# Fitting a minibinder against a PrcB C-terminal domain

A glycine sat in the middle of this binding site, on a strand of a PrcB C-terminal domain-containing protein from Tissierellia. Glycine has no side chain, so a partner can come unusually close to its backbone. Around it lay leucines, acidic side chains, an arginine and a proline leading into another strand.

Target sequence: MPEKTIPFKIKTVEQDYSPRAEGIVLEGLDDSIEISITKEFPTPGYDMKIKEIIEKDKGEFEIILSIIPPREGSILLQVITYKTILIEVDRYHLGNGPYTFNYKIDNL

Starting minibinder, 90 residues long: NRHRRIPASPEVAARLAEHLRRRGLEGPLEAAAYRLDDDGDDEYRLQATLHTPSGTIFGPSGRVRARSRAELERELLRFGIEFIDAVARQ

Computed backbone of the complex, before any changes:
Amino acid sequence: MPEKTIPFKIKTVEQDYSPRAEGIVLEGLDDSIEISITKEFPTPGYDMKIKEIIEKDKGEFEIILSIIPPREGSILLQVITYKTILIEVDRYHLGNGPYTFNYKIDNL
Amino acid sequence: NRHRRIPASPEVAARLAEHLRRRGLEGPLEAAAYRLDDDGDDEYRLQATLHTPSGTIFGPSGRVRARSRAELERELLRFGIEFIDAVARQ
């Protein structure tokens, strides 16, 4: 059976050179949930995108990340970087809760 | 808003951790209130997050009015217990 995809909006995409904790952080608003995902990278040349959010089972959601490495031959600073994507998901797409969130890296 | 975040006191956090353990769930649990009002209405959004090996669990938010820190702590404890019980029923 095809898995259900969940609509979301990108609010911000940030890159930082100061350490940030990796992983998922959630904050509830009245009608939506804000979800941020932070990942550490060895150089600034990586790109990270949220491809889709899939409901794998009732109340269980998987955020699919796409990580794009720097182009071969790029001249990059050897500086550890942190990328954070903040998204918003309307609560009515999620059901009543509680909700479980994971992420998965999709190397396509 | 992260700058308005009021985490559960150590006492409330300990009571929630004990309740979590009784329900056979793994932690850690984070519970916090977020101040909503700039108008002196003393209104708060309550939230809880349970970090487990199988995923990060988040629930519906609570909304309460509390006129003292003691009242807020009681409301946050009640909310946290309700969240834990809801997770356990899944």
């Amino acid at each position: 059976m095809p898995e259900k995809t969940i609509p979301f909006k990108i609010k911000t995409v940030e890159q930082d050179y100061s350490p940030r904790a990796e992983g998922i952080v959630l904050e509830g608003l009245d009608d939506s949930i804000e979800i941020s995902i932070t990942k550490e990278f060895p150089t600034p040349g990586y790109d990270m995108k949220i491809k889709e959010i899939i409901e794998k089972d009732k109340g269980e959601f998987e955020i699919i990340l796409s990580i794009i490495p720097p182009r071969e031959g790029s001249i990059l600073l050897q500086v550890i970087t942190y990328k954070t994507i903040l998204i918003e998901v309307d609560r009515y797409h999620l059901g009543n809760g509680p909700y479980t969130f994971n992420y998965k890296i999709d190397n396509l | 808003n992260r700058h308005r975040r009021i985490p559960a006191s150590p006492e409330v956090a300990a009571r929630l951790a004990e309740h979590l353990r009784r329900r056979g769930l793994e932690g850690p649990l984070e519970a916090a209130a977020y101040r909503l009002d700039d108008d002196g209405d003393d209104e708060y959004r309550l939230q809880a997050t349970l970090h487990t090996p199988s995923g990060t669990i988040f629930g519906p938010s609570g909304r309460v009015r509390a006129r003292s820190r003691a009242e807020l702590e009681r409301e946050l404890l009640r909310f946290g217990i309700e969240f834990i019980d809801a997770v356990a029923r899944q």

The binder's fourth strand paired with the target through backbone hydrogen bonds to target Tyr99 and Phe101. Its third strand faced the stretch containing the glycine, target Gly28, and its second helix rested against target Pro98.

A script chose the swaps, making each candidate from the best design so far, called the template here. All structures and outcomes were computed, and none was measured in an experiment.

## The strands facing the target's glycine

The first candidate carried Arg45→Tyr, and its predicted binding was diminished. From the binder's third strand, the arginine had leaned on target Leu29 and formed a salt bridge with target Asp30. Tyrosine reached both residues and hydrogen-bonded to the aspartate, but a neutral hydroxyl was probably a poor substitute for a positive charge beside this acid. The template kept its arginine.

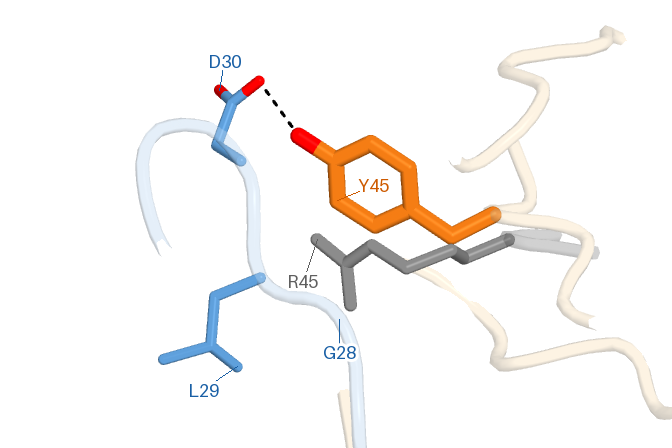
Arg45→Tyr, with the old side chain in gray, the new one in orange, and target Gly28, Leu29 and Asp30 in blue. Here and below, any dashes link polar atoms that lie close in one sampled model; a bond that most other predictions lack is treated as absent in the text.

Compared with the template, Phe58→Trp produced much looser predicted binding. The phenylalanine, on the binder's fourth strand, had nestled among target Leu26, Glu27, Gly28 and Ile33 while its backbone bonded to that of target Tyr99. With tryptophan, the binder could not be placed reliably on the target. The larger double ring may not have fitted without disturbing the strand pairing.

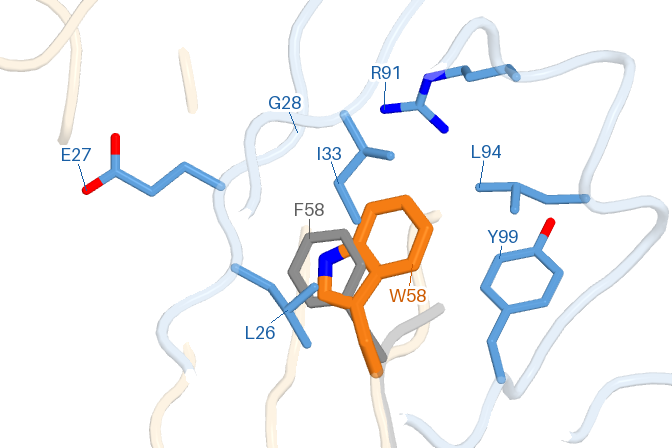
Phe58→Trp among target Leu26, Glu27, Gly28, Ile33, Arg91, Leu94 and Tyr99.

Gln47→Ala, when placed in the template, shifted modelled binding sharply for the worse. This third-strand glutamine had lain against target Glu27 and hydrogen-bonded to the backbone of target Gly28. Alanine has neither the reach nor the amide to do that, which could explain why no dependable complex emerged.

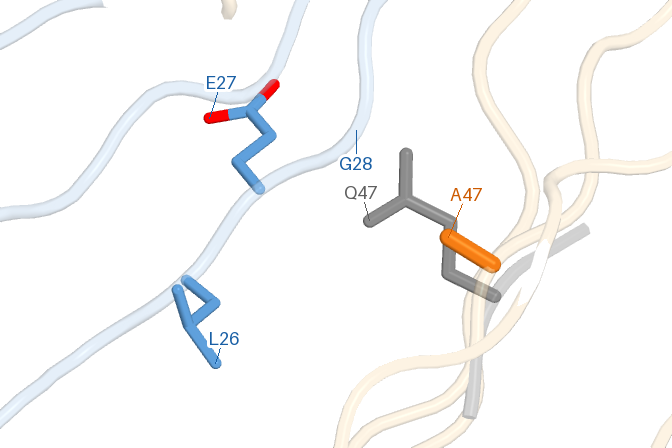
Gln47→Ala beside target Leu26, Glu27 and Gly28.

## The rim of the interface and the second helix

Applied together, Tyr34→Leu and Ser54→Lys were predicted to benefit binding. On the binder's second strand, tyrosine had only grazed target Glu27, whereas leucine settled against it. In the binder's loop, lysine kept the hydrogen bond that serine had made to target Asn102, a bond formed by the binder's backbone. Better packing by leucine is a plausible explanation, but neither swap was tried alone, so the credit belongs to the pair. Both entered the template.

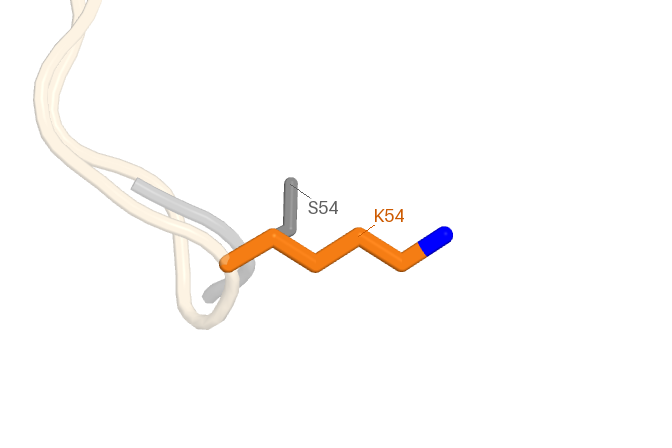
Ser54→Lys, with no target residue near enough to be drawn.

Within the binding region, Thr56→Ile and Ala86→Phe disfavored predicted binding. Isoleucine, on the fourth strand, kept the contact with target Leu26 and the backbone bond to target Phe101, and also reached target Ile24. Phenylalanine, on the second helix, spread from target Pro98 onto Gly97. Elsewhere, though, binder Gln47 drew away from target Glu27, and binder Gln90 lost its hydrogen bond to the backbone of target Pro98. The added bulk may have nudged the binder out of position, and neither swap was kept.

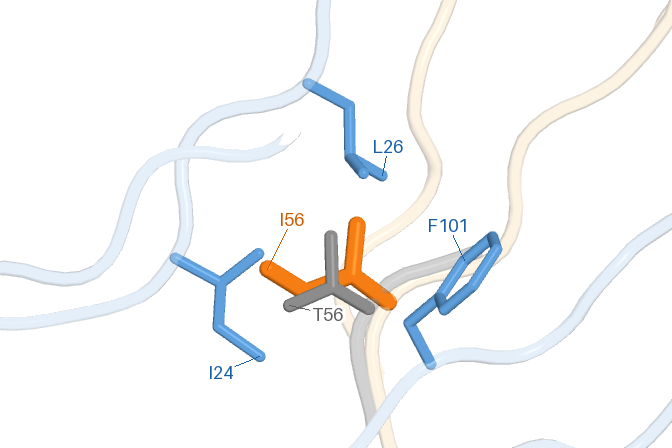
Thr56→Ile near target Ile24, Leu26 and Phe101.

The next candidate combined Ser61→Asp with Phe83→Val, and computed binding was greatly diminished. The loop serine's hydrogen bond to target Arg91 became a salt bridge, and binder Arg45 gained packing against target Asp30. On the helix, valine gave up phenylalanine's faint contact with target Pro98, and the bond from binder Gln90 disappeared again. The smaller helix residue may have removed support, or the new acid may have been unwelcome near target Asp30. In either case, gaining a salt bridge was not enough.

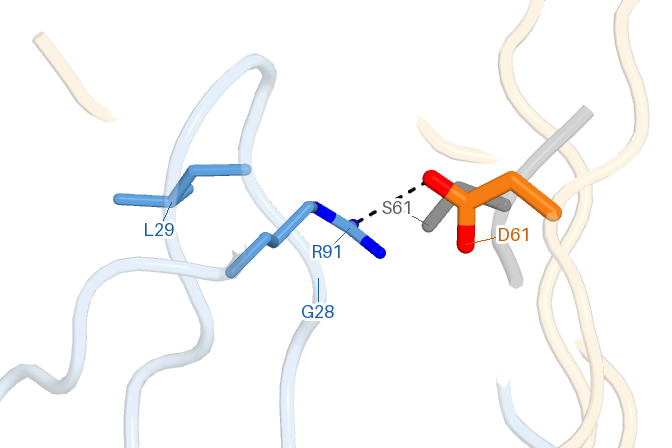
Ser61→Asp with target Gly28, Leu29 and Arg91.

Relative to the template, Arg5→Met with Ile57→Leu gave far looser modelled binding. The arginine, on the binder's first strand, had formed a salt bridge with target Glu27, and the fourth-strand isoleucine had rested on target Thr100. The new complex was too uncertain for its contacts to be read. Methionine removes a charge and leucine suits a strand less well than isoleucine, so either swap could have been responsible.

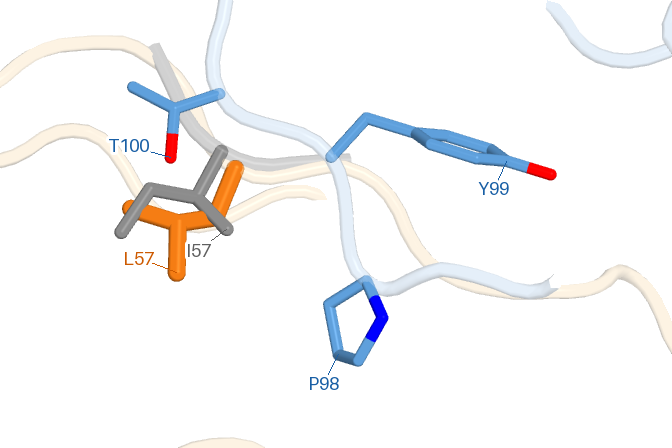
Ile57→Leu alongside target Pro98, Tyr99 and Thr100.

Putting Gln47→Arg and Ser61→Tyr into the template moved predicted binding in a strongly unfavorable direction. Glutamine had hydrogen-bonded to the backbone of target Gly28, and serine to target Arg91. Both replacements were larger, and the binder found no convincing position. They may have overshot those partners, although their separate effects remained unknown.

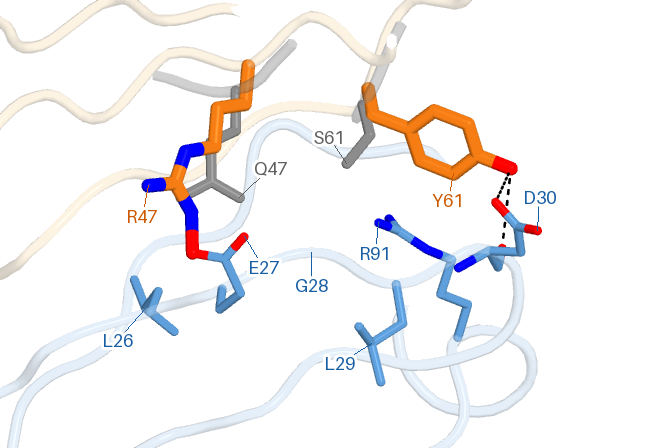
Ser61→Tyr and Gln47→Arg with target Leu26 through Asp30 and Arg91.

In this binder, Arg4→Ala with Ala86→Leu was predicted to be highly detrimental. Binder position 4, in a loop, had no lasting contact with the target before or after. Leucine met target Pro98 as alanine had, but binder Gln90 lost its bond to that proline's backbone. Both candidates that enlarged binder Ala86 had now fared worse, hinting at limited room, but each carried another swap, and the contacts did not fully explain a drop this large.

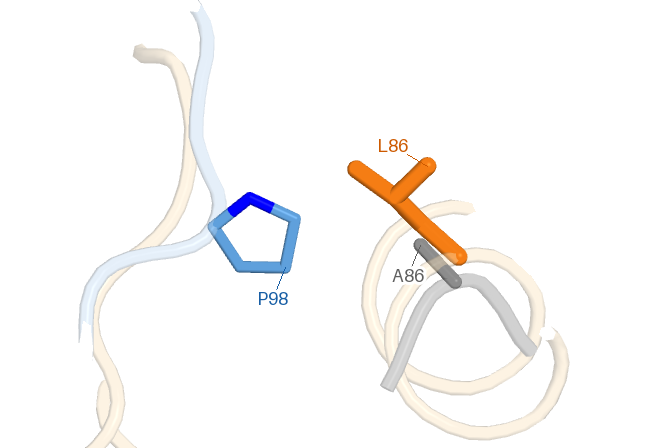
Ala86→Leu next to target Pro98.

## Polar side chains along the acidic stretch

At the interface, Gln47→Phe strongly disfavored computed binding. The ring made no stable contact with the target, so both the packing against target Glu27 and the bond to the Gly28 backbone were gone. Together with the alanine result, this suggested that the position needed a hydrogen-bonding group, which a nonpolar side chain of either size could not supply.

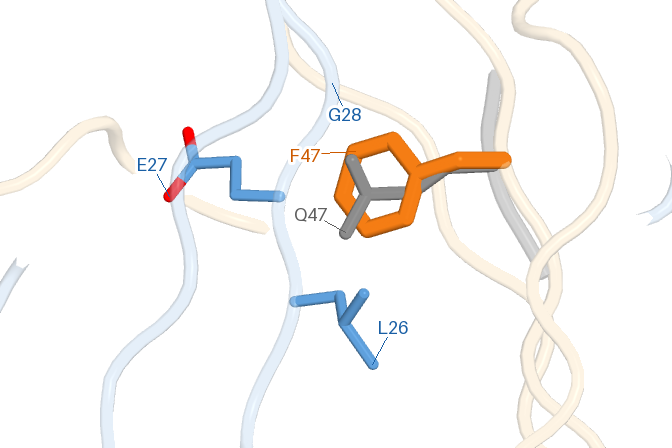
Gln47→Phe beside target Leu26, Glu27 and Gly28.

Arg63→Lys was examined next, and predicted binding was essentially unaffected. Lysine preserved the salt bridge from this binder loop to target Asp30, although binder Gln47 slipped away from target Glu27. Either positive side chain seemed adequate in this setting. With no clear gain, the template retained arginine.

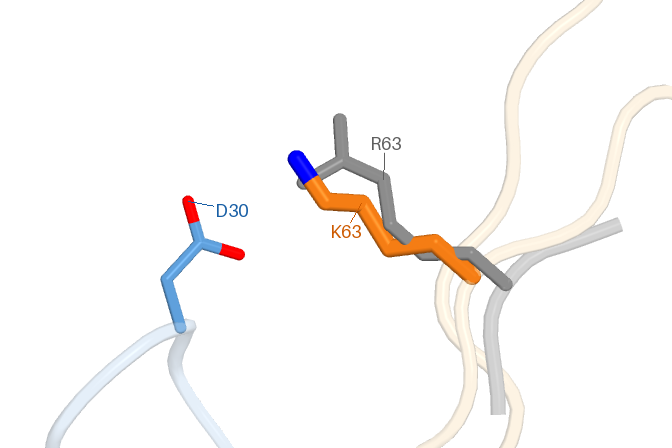
Arg63→Lys with target Asp30.

## The fourth strand and its neighbors

Set against the template, Gly59→Ala produced tighter predicted binding. The binder's glycine had only brushed target Arg91, Pro98 and Tyr99, while alanine sat firmly against Pro98, its methyl group probably filling a small gap.

The surroundings shifted too. Binder Arg45 pressed against target Gly28 and Asp30, while coming near the like charge of target Arg91. Binder Ser61 lost its hydrogen bond to that target arginine, and binder Gln47 and Gln90 lost their packing against target Glu27 and Pro98, respectively. On balance the exchange was favorable, and Ala59 joined Leu34 and Lys54 in the template.

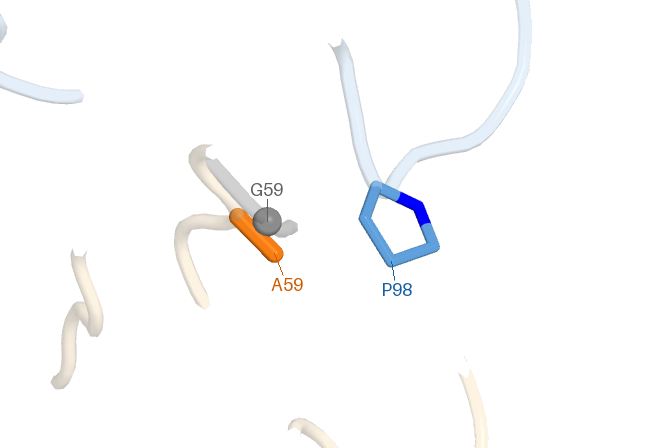
Gly59→Ala next to target Pro98.

Phe58→His, introduced into this new template, shifted expected binding steeply downward. No trustworthy arrangement of the complex was found. Histidine is aromatic but smaller and more polar than phenylalanine, and it was probably a poor match for the hydrophobic side chains of target Leu26 and Ile33.

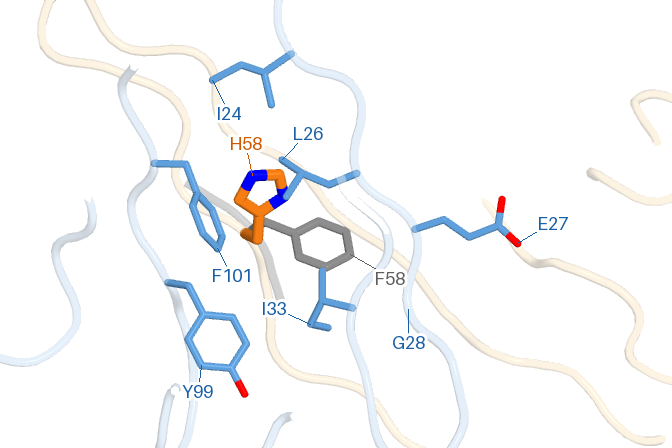
Phe58→His, laid onto the earlier design's pose, among target Ile24, Leu26, Glu27, Gly28, Ile33, Tyr99 and Phe101.

Applied as a pair, Gln47→Asn and Arg63→Lys were predicted to be detrimental. In the current template, the glutamine hydrogen-bonded to the backbones of target Leu26 and Gly28. Asparagine, one carbon shorter, reached only Gly28. Lysine now just skimmed target Asp30, and binder Arg45 lost a hydrogen bond that it had been making to the target's Gly28 backbone. The shorter amide was a reasonable suspect, since the lysine swap had been neutral alone, but that was on an earlier template where its salt bridge survived.

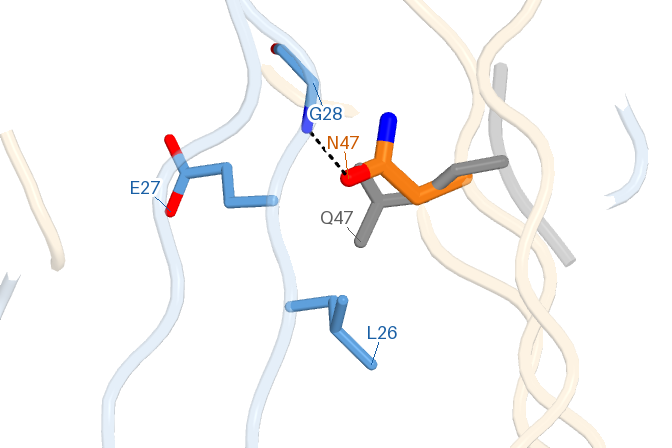
Gln47→Asn beside target Leu26, Glu27 and Gly28.

Within the binder's fourth strand, Pro60→Glu heavily disfavored modelled binding. Proline had fitted against target Gly28 and Arg91, and the glutamate version could not be positioned with any certainty. An acid might seem a natural partner for that arginine, but the swap also removed a compact ring that restrained the backbone, which may have mattered more.

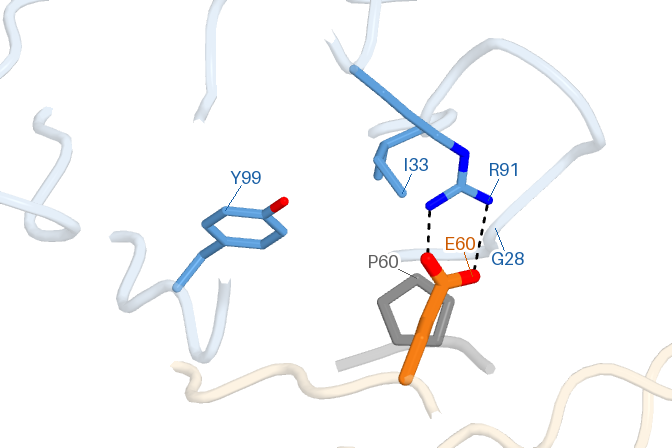
Pro60→Glu with target Gly28, Ile33, Arg91 and Tyr99.

Another candidate carried Pro60→Ala, and predicted binding was again greatly reduced. It too left the binder's placement unresolved. Because alanine is small and neutral, glutamate's charge and length could not account for both results. The likelier common cause was the loss of proline itself, whether its rigidity or its fit over target Gly28.

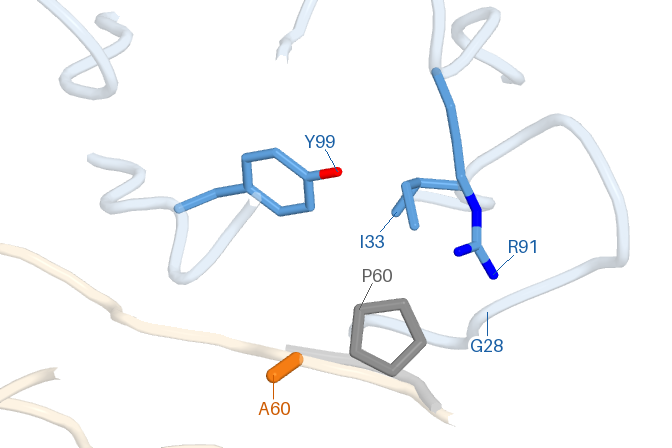
Pro60→Ala, laid onto the earlier design's pose, with target Gly28, Ile33, Arg91 and Tyr99.

In comparison with the template, Phe58→Tyr gave much weaker computed binding. Tyrosine kept the contacts with target Leu26, Glu27 and Ile33 and the backbone pairing with target Tyr99. At target Gly28, however, a hydrogen bond to the backbone replaced the ring's packing, and binder Pro60 lost contact with that glycine. Accommodating the hydroxyl apparently cost more than the bond returned. All three replacements for binder Phe58 thus pointed to a closely fitted, nonpolar space.

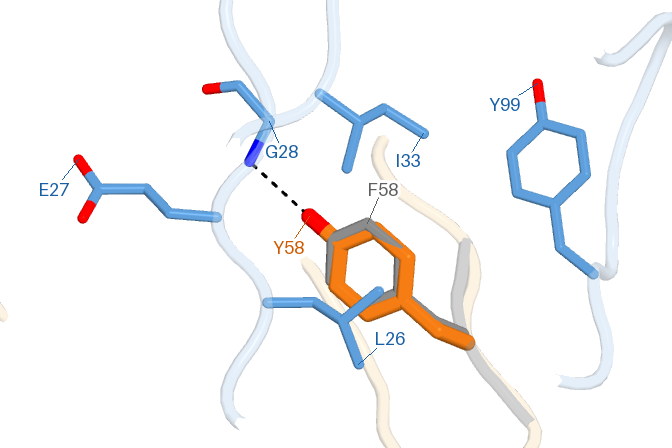
Phe58→Tyr among target Leu26, Glu27, Gly28, Ile33 and Tyr99.

## The two ends of the interface

Arg45→Ala and Arg63→Val, when placed in the template, shifted predicted binding far in the unfavorable direction. Both arginines had formed salt bridges with target Asp30. Alanine no longer engaged the target, and valine scarcely reached the aspartate. Binder Gln47 also lost its bond to target Leu26, and binder Pro60 moved from target Gly28 to Tyr99. A new bond from the backbone of binder Ser61 to target Arg91 did not compensate. As with the earlier tyrosine at binder position 45, removing positive charge near target Asp30 appeared costly.

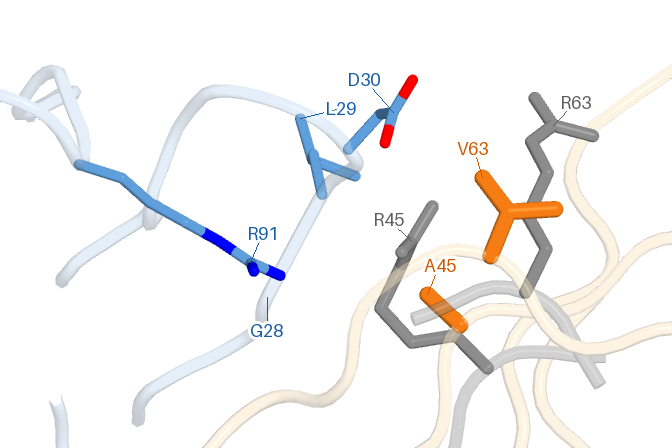
Arg45→Ala and Arg63→Val with target Gly28, Leu29, Asp30 and Arg91.

For this binder, Gly55→Leu was predicted to be very harmful to binding. At the start of the fourth strand, glycine had lightly touched target Thr100, Phe101 and Asn102. Leucine made fuller contact with Thr100 and Asn102, and binder Pro60 gained contact with target Tyr99. Yet hydrogen bonds vanished across the site, from binder Lys54 to target Asn102, binder Gln47 to target Leu26, and binder Arg45 to target Gly28. The leucine may have acted as a wedge, and it was not kept.

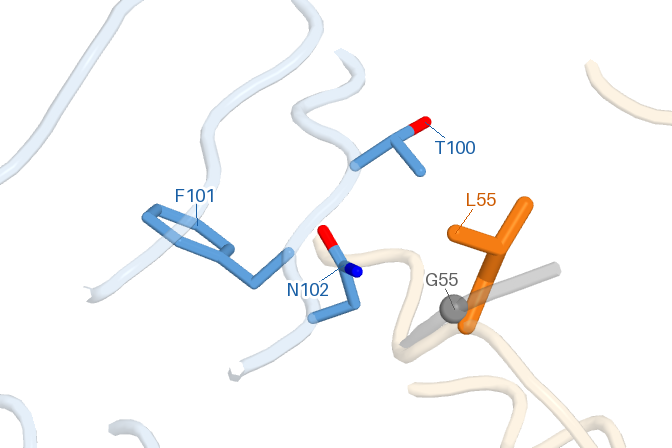
Gly55→Leu alongside target Thr100, Phe101 and Asn102.

## The interface as a whole

The best design carried Tyr34→Leu, Ser54→Lys and Gly59→Ala. Its predicted binding was far better than that of the starting design, and its interface was modelled with confidence.

Final sequence: NRHRRIPASPEVAARLAEHLRRRGLEGPLEAAALRLDDDGDDEYRLQATLHTPKGTIFAPSGRVRARSRAELERELLRFGIEFIDAVARQ

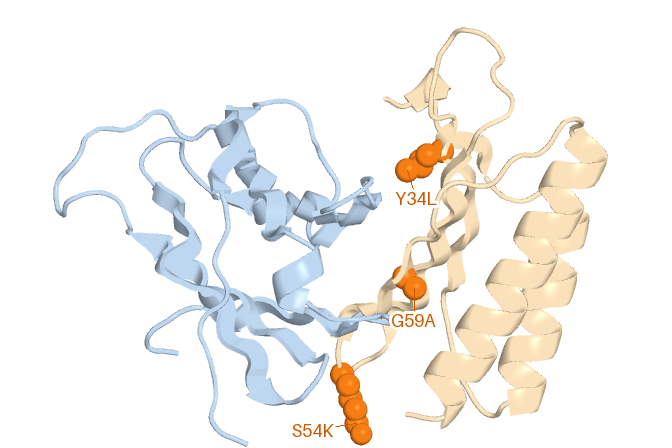
The whole final complex, with the target in pale blue, the binder in pale orange and the side chains that differ from the start as orange spheres.

The predictions favored a binder strand paired with target Tyr99 and Phe101, presenting phenylalanine at binder position 58 and proline at 60 over target Gly28. Beside these, they preferred glutamine at binder position 47, an amide long enough to reach the backbones of target Leu26 and Gly28. They also favored positive charge toward target Asp30, supplied by binder Arg45 and Arg63, with lysine an adequate substitute at 63 in one setting.

The predicted gains came from alanine at binder position 59, against target Pro98, and from leucine at 34, against target Glu27, in combination with lysine at 54. Glycine was preferred to leucine at binder position 55. Binder Phe83, Ala86 and Val87 gave target Pro98 a hydrophobic cover, although the evidence for keeping the first two came only from paired swaps, and the valine was never varied.

The changes to avoid, according to these predictions, were altering the ring of binder Phe58, replacing binder Pro60 or Gln47, removing the charges facing target Asp30, and adding bulk at binder position 55 or possibly 86. A new contact often came with losses elsewhere, and the modelled site favored small refinements that left the fit around its glycine intact.